User: The target is a Ycf48/Hcf136-like photosystem II assembly factor domain-containing protein from Phyllobacteriaceae, and the binder is a nanobody. Residues are counted sequentially along each chain.
Target sequence: MTVSLADPKVVYGAYGVLQMSRDAGKSWSEVGPLPDNLIDMAASANDAKTIYAATEMGLAVSKDEGRTWETILDGAPVSFVEVTGDGTAYAFVLGRGFVRFREDQPTPDTVSNDWGNRIPLHLAVDPTNAKRMFVATHKGDILVSADGGIKWTVLGG
Starting nanobody: QVQLQESGGGLVQAGGSLKLSCTASGLNSDVLQLGWFRQIARKKREFVASILLTYRYTNYLDSVKGRFIISRDDAKNTLYLQMNSLKPEDTAVYYCAAKTDTRGLTDPDYYSYWGQGTQVTVSS

Co-folded model of the target and the binder:
């Protein structure tokens, strides 16, 4: 489930099918089938009709409420996608690493690639300091960055 | 310690089938991916197929897509490679491998653990 940052009454949900609310989750309608092998979704900060899908095959974007999808990356699983209020998107691409792009120029840059045996599954960005970031990994660790995702340390280590 | 042991190789006629097995012991949460590589003498090991342990993502060398099927049995800690429609060009030593690094999905340099290999020979 992901809430549009552009219109907080718009919510997208993945439960059997792609569902959408236009009233902050009070009522829901079916939009269509889920993208194949969906792992994560994130709503755009700039457009309530735009959503990103992280899948086992790559990263895709819809600009029409999930009706059609365009490929941003393919050839590897993407373990999460997250969009911050300033229009920056982040993802983790297996084989490549932690990547970043602006929504208006969706060409991902690799920010860091040395993750050892850790796969980040969730990202949180400090809303008051975009360089301060936290990830939860598949191993149950929390990692922290103070430099926008270039270097990461295990919380408590 | 991760240890890998292949079996199931042998001699088969072109068009035939073989099923390779790789028994894995000592797997832990650090292992991210299991795979099969093959090697002809004095050449680099060639990626054949892989399976991620955290997702159901499988990947194949283009020349084996549709002919080879990678799978695993979690209860037995066993990786399989079903090889169908075999060609003389598939003749090689086949290796089971495991990796603990998120980099290099198909690059043998990022695989840390290797079995001893099993010979597959496809005659015409």
């Amino acid at each position: 489930m992901t809430v549009s940052l552009a219109d907080p009454k718009v919510v997208y949900g993945a439960y059997g099918v792609l569902q959408m609310s236009r009233d902050a989750g009070k009522s829901w309608s079916e939009v269509g089938p889920l993208p194949d092998n969906l792992i994560d979704m994130a709503a755009s900060a700039n457009d309530a009709k735009t959503i990103y899908a992280a899948t086992e095959m790559g990263l895709a974007v819809s600009k029409d409420e999930g009706r059609t999808w365009e490929t941003i990356l393919d050839g590897a699983p993407v373990s999460f996608v997250e969009v911050t209020g300033d229009g920056t998107a982040y993802a983790f691409v297996l084989g490549r690493g932690f990547v970043r792009f602006r929504e208006d120029q969706p060409t991902p840059d690799t920010v860091s690639n040395d993750w050892g045996n850790r796969i980040p599954l969730h990202l949180a960005v400090d809303p008051t300091n975009a360089k301060r970031m936290f990830v939860a990994t598949h191993k149950g660790d929390i990692l922290v960055s103070a430099d926008g995702g270039i270097k990461w340390t295990v919380l408590g280590g | 310690q991760v240890q890998l042991q292949e079996s199931g190789g042998g001699l088969v006629q072109a068009g035939g089938s073989l099923k390779l097995s790789c028994t894995a012991s000592g797997l832990n949460s650090d292992v991210l991916q299991l795979g099969w590589f093959r090697q002809i003498a004095r050449k680099k090991r060639e990626f054949v197929a892989s399976i991620l342990l955290t997702y159901r993502y499988t990947n194949y060398l283009d020349s084996v897509k549709g002919r080879f099927i990678i799978s695993r049995d979690d209860a037995k800690n066993t990786l399989y490679l079903q090889m169908n429609s075999l060609k003389p060009e598939d003749t090689a030593v086949y290796y089971c491998a495991a990796k603990t690094d998120t980099r290099g999905l198909t690059d043998p340099d990022y695989y840390s653990y290797w079995g001893q290999g099993t010979q597959v020979t496809v005659s015409s």
How does the starting design sit?

Reply: All three CDRs touch the target. These poses and binding verdicts come from structure prediction; nobody has measured them. In CDR1, Asp30 pairs with the target's Lys139 and hydrogen-bonds to its Asn117, which Leu32 also touches. In CDR2, Leu52, Tyr55 and Tyr57 cover a patch that includes the target's Ile39, Pro77 and Leu94, while Thr54 rests on Ile119. In CDR3, Thr102 meets Phe92 and shares backbone hydrogen bonds with Gly95 and Gly116, Arg103 forms a salt bridge with Asp114, and Leu105 lies against Ala76 and Leu94. The binder's Asp101 sits near Asp114, a like charge.

User: Round one changes one CDR2 residue, p.Tyr57Arg. What happens?

Reply: The substitution is predicted to impair binding, so the start remains the best design so far. Tyr57 touches the target's Met57 and Pro77 and hydrogen-bonds to the backbone of Gly75. Arg57 keeps the two side-chain contacts but loses that hydrogen bond. A charged group probably suits this largely nonpolar spot less well than an aromatic ring.

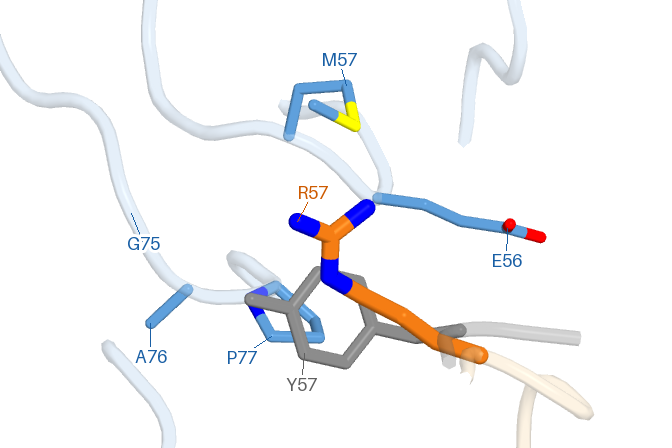
p.Tyr57Arg near the target's Met57, Gly75 and Pro77, with the old side chain gray, the new one orange and target residues blue. Here and below, any dashes link polar atoms that lie close in one sampled model; some don't hold up in repeat predictions, and the text doesn't count them.

User: Next, p.Thr54Leu, also in CDR2?

Reply: It is predicted to improve binding and is carried forward. Thr54 touches only the target's Ile119; Leu54 keeps that contact and reaches His138 too. The likely reason is size and greasiness: leucine offers more nonpolar surface to Ile119.

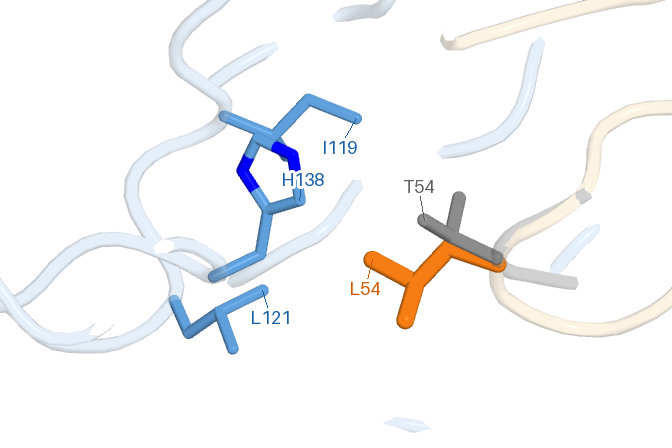
p.Thr54Leu near the target's Ile119, Leu121 and His138.

User: Round three combines p.Tyr55Leu and p.Tyr57His in CDR2 with p.Thr100Ile in CDR3. Does the trio help?

Reply: No, it is predicted to impair binding, and the best design so far stands. Tyr55 lies on the target's Ile39, Glu56 and Ser79, whereas Leu55 makes only marginal contact. His57 gains a side-chain hydrogen bond to the backbone of Glu56 but no longer touches Met57. Ile100 is as peripheral as Thr100. Losing the broad Tyr55 ring may matter most, though the trio cannot separate the effects.

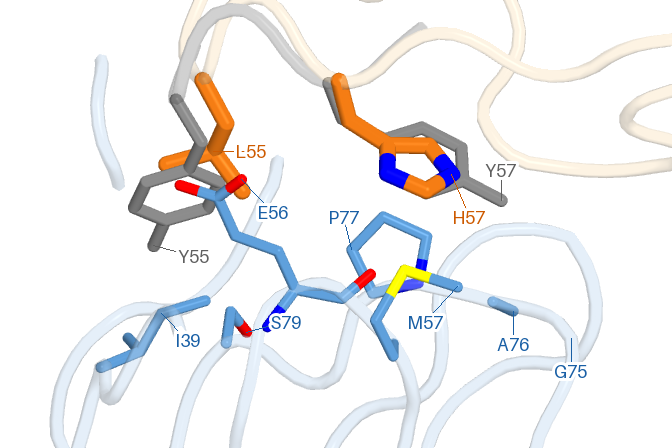
p.Tyr57His and p.Tyr55Leu near the target's Ile39, Glu56, Met57, Pro77 and Ser79.

User: What about p.Tyr55Thr and p.Tyr57Phe, plus p.Arg103Lys in CDR3?

Reply: This set is also predicted to impair binding, so none of it is kept. Thr55 has no steady target contact, and Lys103 loses the salt bridge to Asp114 despite keeping its positive charge. Phe57 holds the same neighbors as Tyr57: Glu56, Met57 and Pro77. The losses at 55 and 103 are the plausible causes, but their shares are unknown.

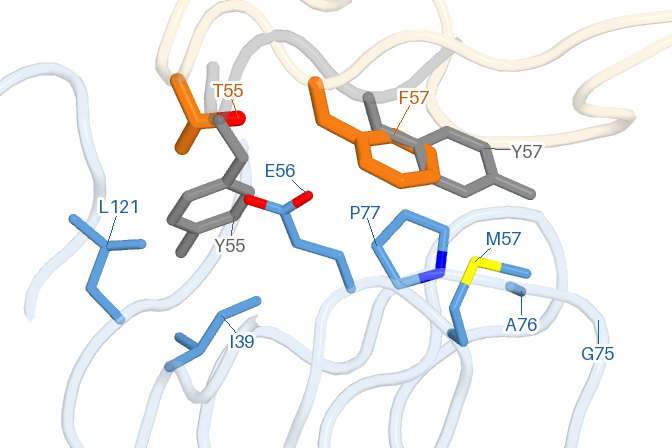
p.Tyr57Phe and p.Tyr55Thr near the target's Ile39, Glu56, Met57 and Pro77.

User: Round five pairs two CDR2 neighbors, p.Arg56Pro and p.Tyr57Val. Better or worse?

Reply: Neither: the pair is predicted to leave binding about the same, and it isn't carried forward. Arg56 has no steady target contact, while Pro56 touches the target's Glu56. Val57 keeps Glu56 and Pro77 but gives up Met57. A small gain and a small loss may simply offset each other.

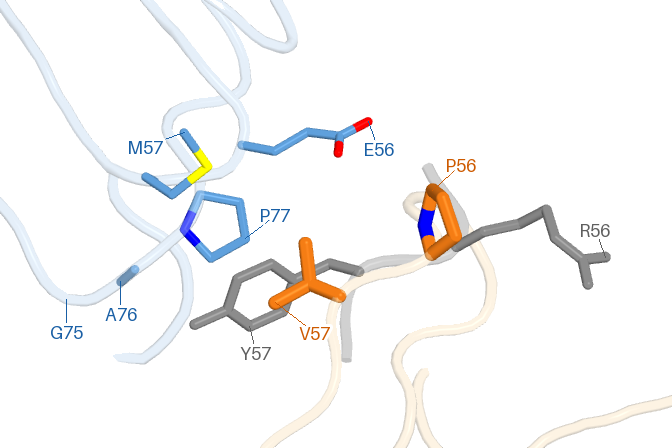
p.Tyr57Val and p.Arg56Pro near the target's Glu56, Met57 and Pro77.

User: Now p.Ser29Thr and p.Asp30Ser in CDR1, with p.Thr102Leu in CDR3?

Reply: Together they are predicted to impair binding severely, and the best design so far is unchanged. The model cannot place this variant reliably, so its new contacts are unreadable. At stake are Ser29's hydrogen bond to the target's Lys139, Asp30's salt bridge to that same lysine, and Thr102's place by Phe92. Removing Asp30's negative charge is one likely contributor among three changes.

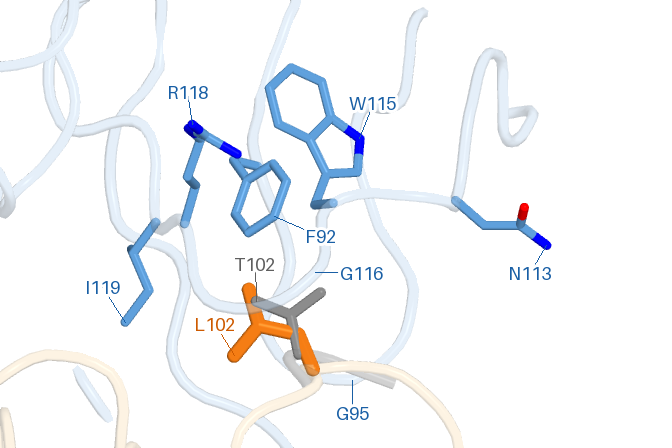
p.Thr102Leu near the target's Phe92, Gly95, Trp115 and Gly116.

User: Asp101 sits near a like charge. Does p.Asp101Met help?

Reply: It is predicted to impair binding, so Asp101 stays. Met101 removes the like charge beside the target's Asp114 and gains contact with Gly116, yet neighboring Thr102 loses its contact with Phe92. That loss may contribute, but the contacts don't fully explain the result.

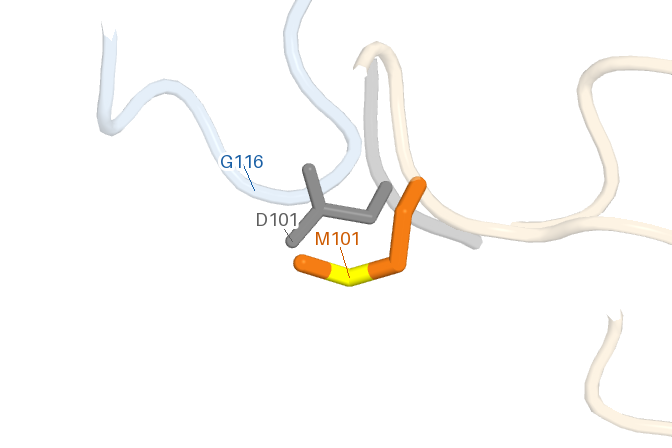
p.Asp101Met near the target's Gly116.

User: Round eight puts acids at two CDR2 positions, p.Tyr55Asp and p.Tyr57Asp. What then?

Reply: The pair is predicted to impair binding severely, and both tyrosines stay. No reliable pose emerges. In the best design so far, both rings touch the target's Glu56 and nonpolar neighbors, Ile39 for Tyr55 and Pro77 for Tyr57. Small, negative side chains probably suit neither the greasy surface nor the nearby glutamate.

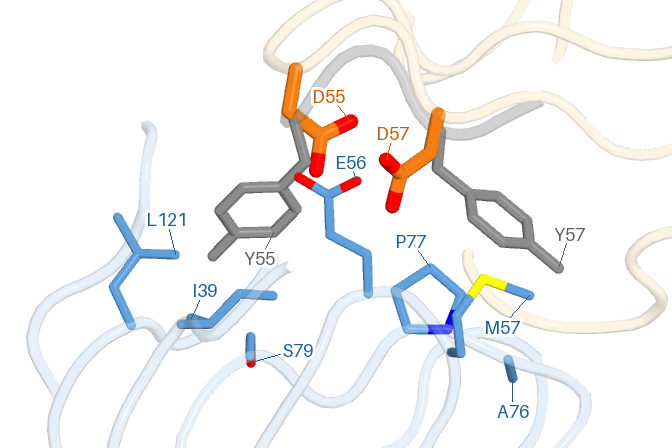
p.Tyr57Asp and p.Tyr55Asp, laid onto the earlier design's pose, near the target's Ile39, Glu56, Met57 and Pro77.

User: Next come p.Ser29Leu and p.Gln33Ala in CDR1, with p.Arg56Pro in CDR2?

Reply: This trio is predicted to improve binding, and all three are carried forward. Ser29 hydrogen-bonds to the target's Lys139; Leu29 instead lies against that lysine, and its backbone hydrogen-bonds to His138. Pro56 again touches Glu56. Position 33 has no steady target contact before or after. Leu52 loses Leu94, so the added contacts at 29 and 56 may outweigh that, but no single substitution earns the credit.

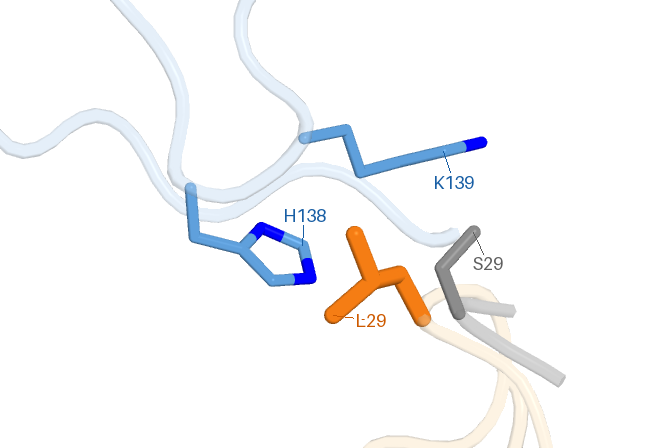
p.Ser29Leu near the target's His138 and Lys139.

User: How about p.Leu32Gln in CDR1 with p.Leu52Tyr in CDR2?

Reply: The pair is predicted to impair binding severely, and both leucines remain. Locally it looks attractive: Gln32's side chain hydrogen-bonds to the backbone of the target's Gly116 and Asn117, and Tyr52 regains Leu94. But in CDR3, Thr102 loses Phe92 and Leu105 loses Gly95. That disturbance may outweigh the local gains.

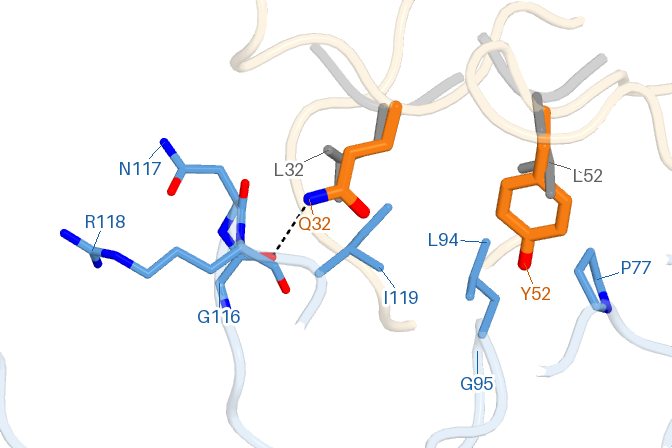
p.Leu32Gln and p.Leu52Tyr near the target's Pro77, Leu94, Gly116, Asn117 and Ile119.

User: Round eleven tries p.Tyr57Val again, now with p.Tyr111Phe in CDR3. Does the new background matter?

Reply: The pair is predicted to improve binding, and both are carried forward. Val57 touches the target's Glu56 and Pro77, giving up Tyr57's hydrogen bond to the backbone of Gly75. Position 111 has no steady target contact either way. Leu54 regains His138, which may help, but the contacts alone don't clearly account for the gain or divide it between the two.

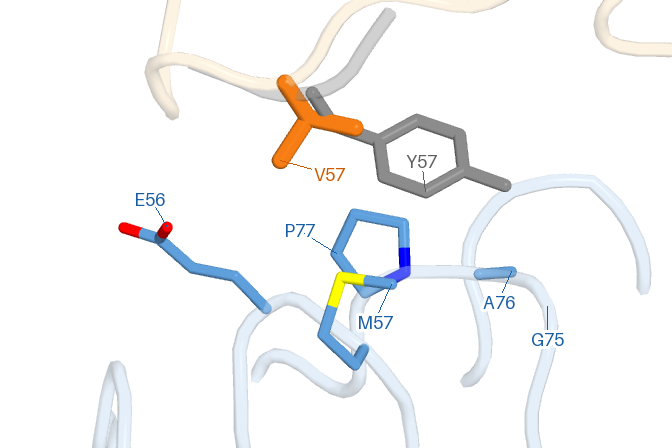
p.Tyr57Val near the target's Glu56, Gly75, Ala76 and Pro77.

User: And going back at two CDR2 positions, p.Leu54Thr and p.Val57Tyr?

Reply: That is predicted to impair binding severely, so Leu54 and Val57 stay. Thr54 keeps the target's Ile119 but loses His138. Tyr57 recovers Met57 and the hydrogen bond to Gly75's backbone, yet loses Glu56. Less nonpolar surface at 54 is a likely factor, though the size of the drop is more than these contacts explain.

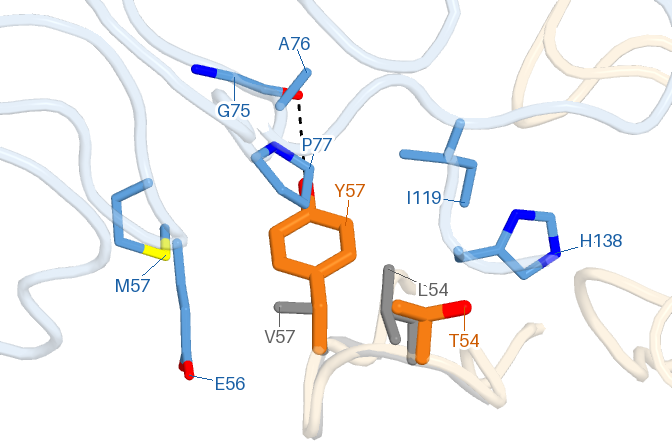
p.Val57Tyr and p.Leu54Thr near the target's Gly75, Pro77, Ile119 and His138.

User: Next, one change per CDR: p.Leu29Asp, p.Leu52Phe and p.Thr102Gln?

Reply: The trio is predicted to impair binding, and none is kept. It does add contacts: Asp29 forms a salt bridge with the target's Lys139, Phe52 reaches Leu94, and Gln102 touches Trp115. Meanwhile Leu54 loses His138 and Pro56 loses Glu56. Those CDR2 losses may offset the gains, but the culprit isn't isolated.

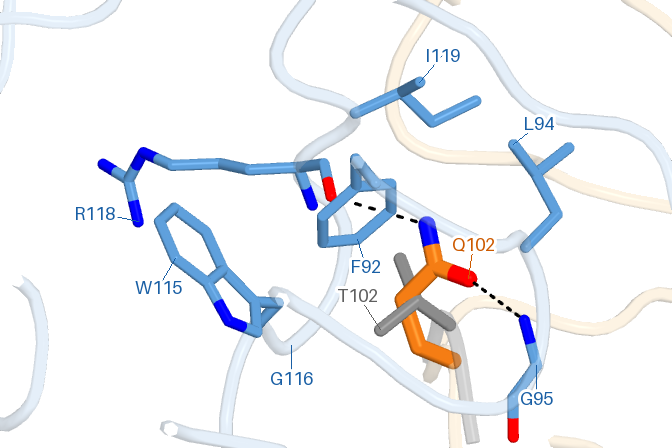
p.Thr102Gln near the target's Phe92, Gly95, Trp115, Gly116 and Arg118.

User: Round fourteen isolates p.Tyr55Leu. What does it show?

Reply: Alone, it is predicted to impair binding, so Tyr55 stays. The tyrosine covers the target's Ile39, Glu56, Pro77, Ser79 and Leu94; Leu55 only grazes Ile39 and Glu56. Leucine is nonpolar too, so the ring's greater reach is probably what counts.

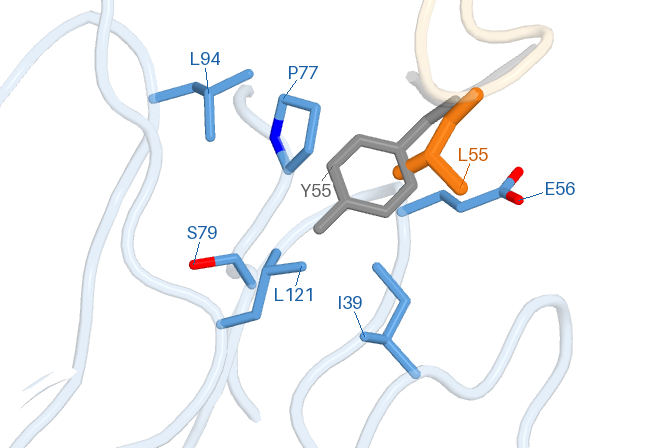
p.Tyr55Leu near the target's Ile39, Glu56, Pro77, Ser79 and Leu94.

User: Last, p.Leu29Ser in CDR1 with p.Pro56Arg and p.Val57His in CDR2?

Reply: This set is predicted to impair binding, leaving the best design so far in place. Ser29 gains a hydrogen bond to the target's Lys139, and His57 gains one to Glu56's backbone, but Arg56 only grazes Glu56 and Leu54 loses His138. Extra polar contacts apparently don't repay the lost nonpolar ones, though the three effects remain entangled.

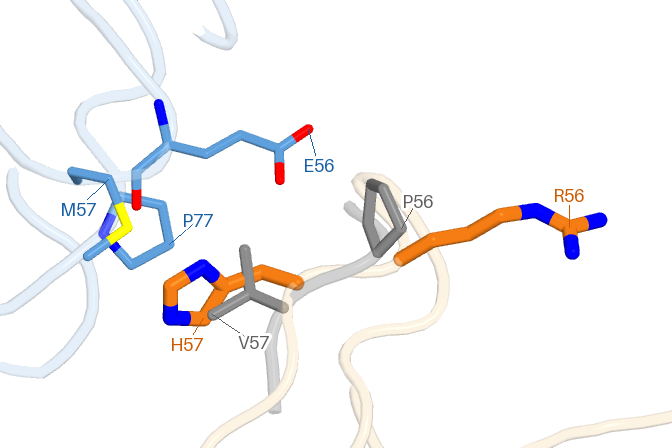
p.Val57His and p.Pro56Arg near the target's Glu56, Met57 and Pro77.

User: So which design finishes best?

Reply: The one from round eleven, predicted to bind far better than the start. It carries p.Ser29Leu, p.Gln33Ala, p.Thr54Leu, p.Arg56Pro, p.Tyr57Val and p.Tyr111Phe.
Final nanobody: QVQLQESGGGLVQAGGSLKLSCTASGLNLDVLALGWFRQIARKKREFVASILLLYPVTNYLDSVKGRFIISRDDAKNTLYLQMNSLKPEDTAVYYCAAKTDTRGLTDPDYFSYWGQGTQVTVSS

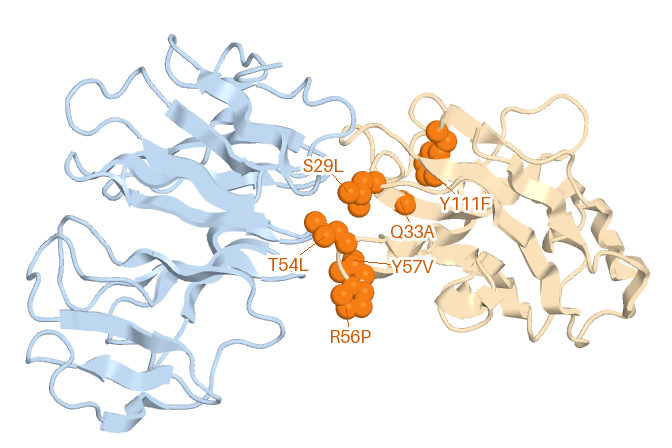
The whole final complex, target pale blue and binder pale orange, with the side chains that differ from the start as orange spheres.

User: What does this target want from a binder?

Reply: The predictions favor a mostly nonpolar CDR2 framed by a few well-placed charges. The clearest lessons come from substitutions tested alone: a broad aromatic ring at 55, over the target's Ile39 and Leu94; leucine rather than threonine at 54, against Ile119 and His138; and aspartate kept at 101, for reasons the contacts leave unclear.

Other lessons are tentative because changes came together. Leucine at 29, proline at 56 and valine at 57 all belong to the best design, but valine at 57 shows no gain in its first pairing. Leucines at 32 and 52, and threonine at 102, are best left alone on this evidence. Asp30 and Arg103 appear worth keeping for their salt bridges to Lys139 and Asp114.

Avoid arginine at 57, small or acidic side chains at 55, and judging a substitution by its new contacts alone: several variants gain hydrogen bonds yet are predicted to bind worse.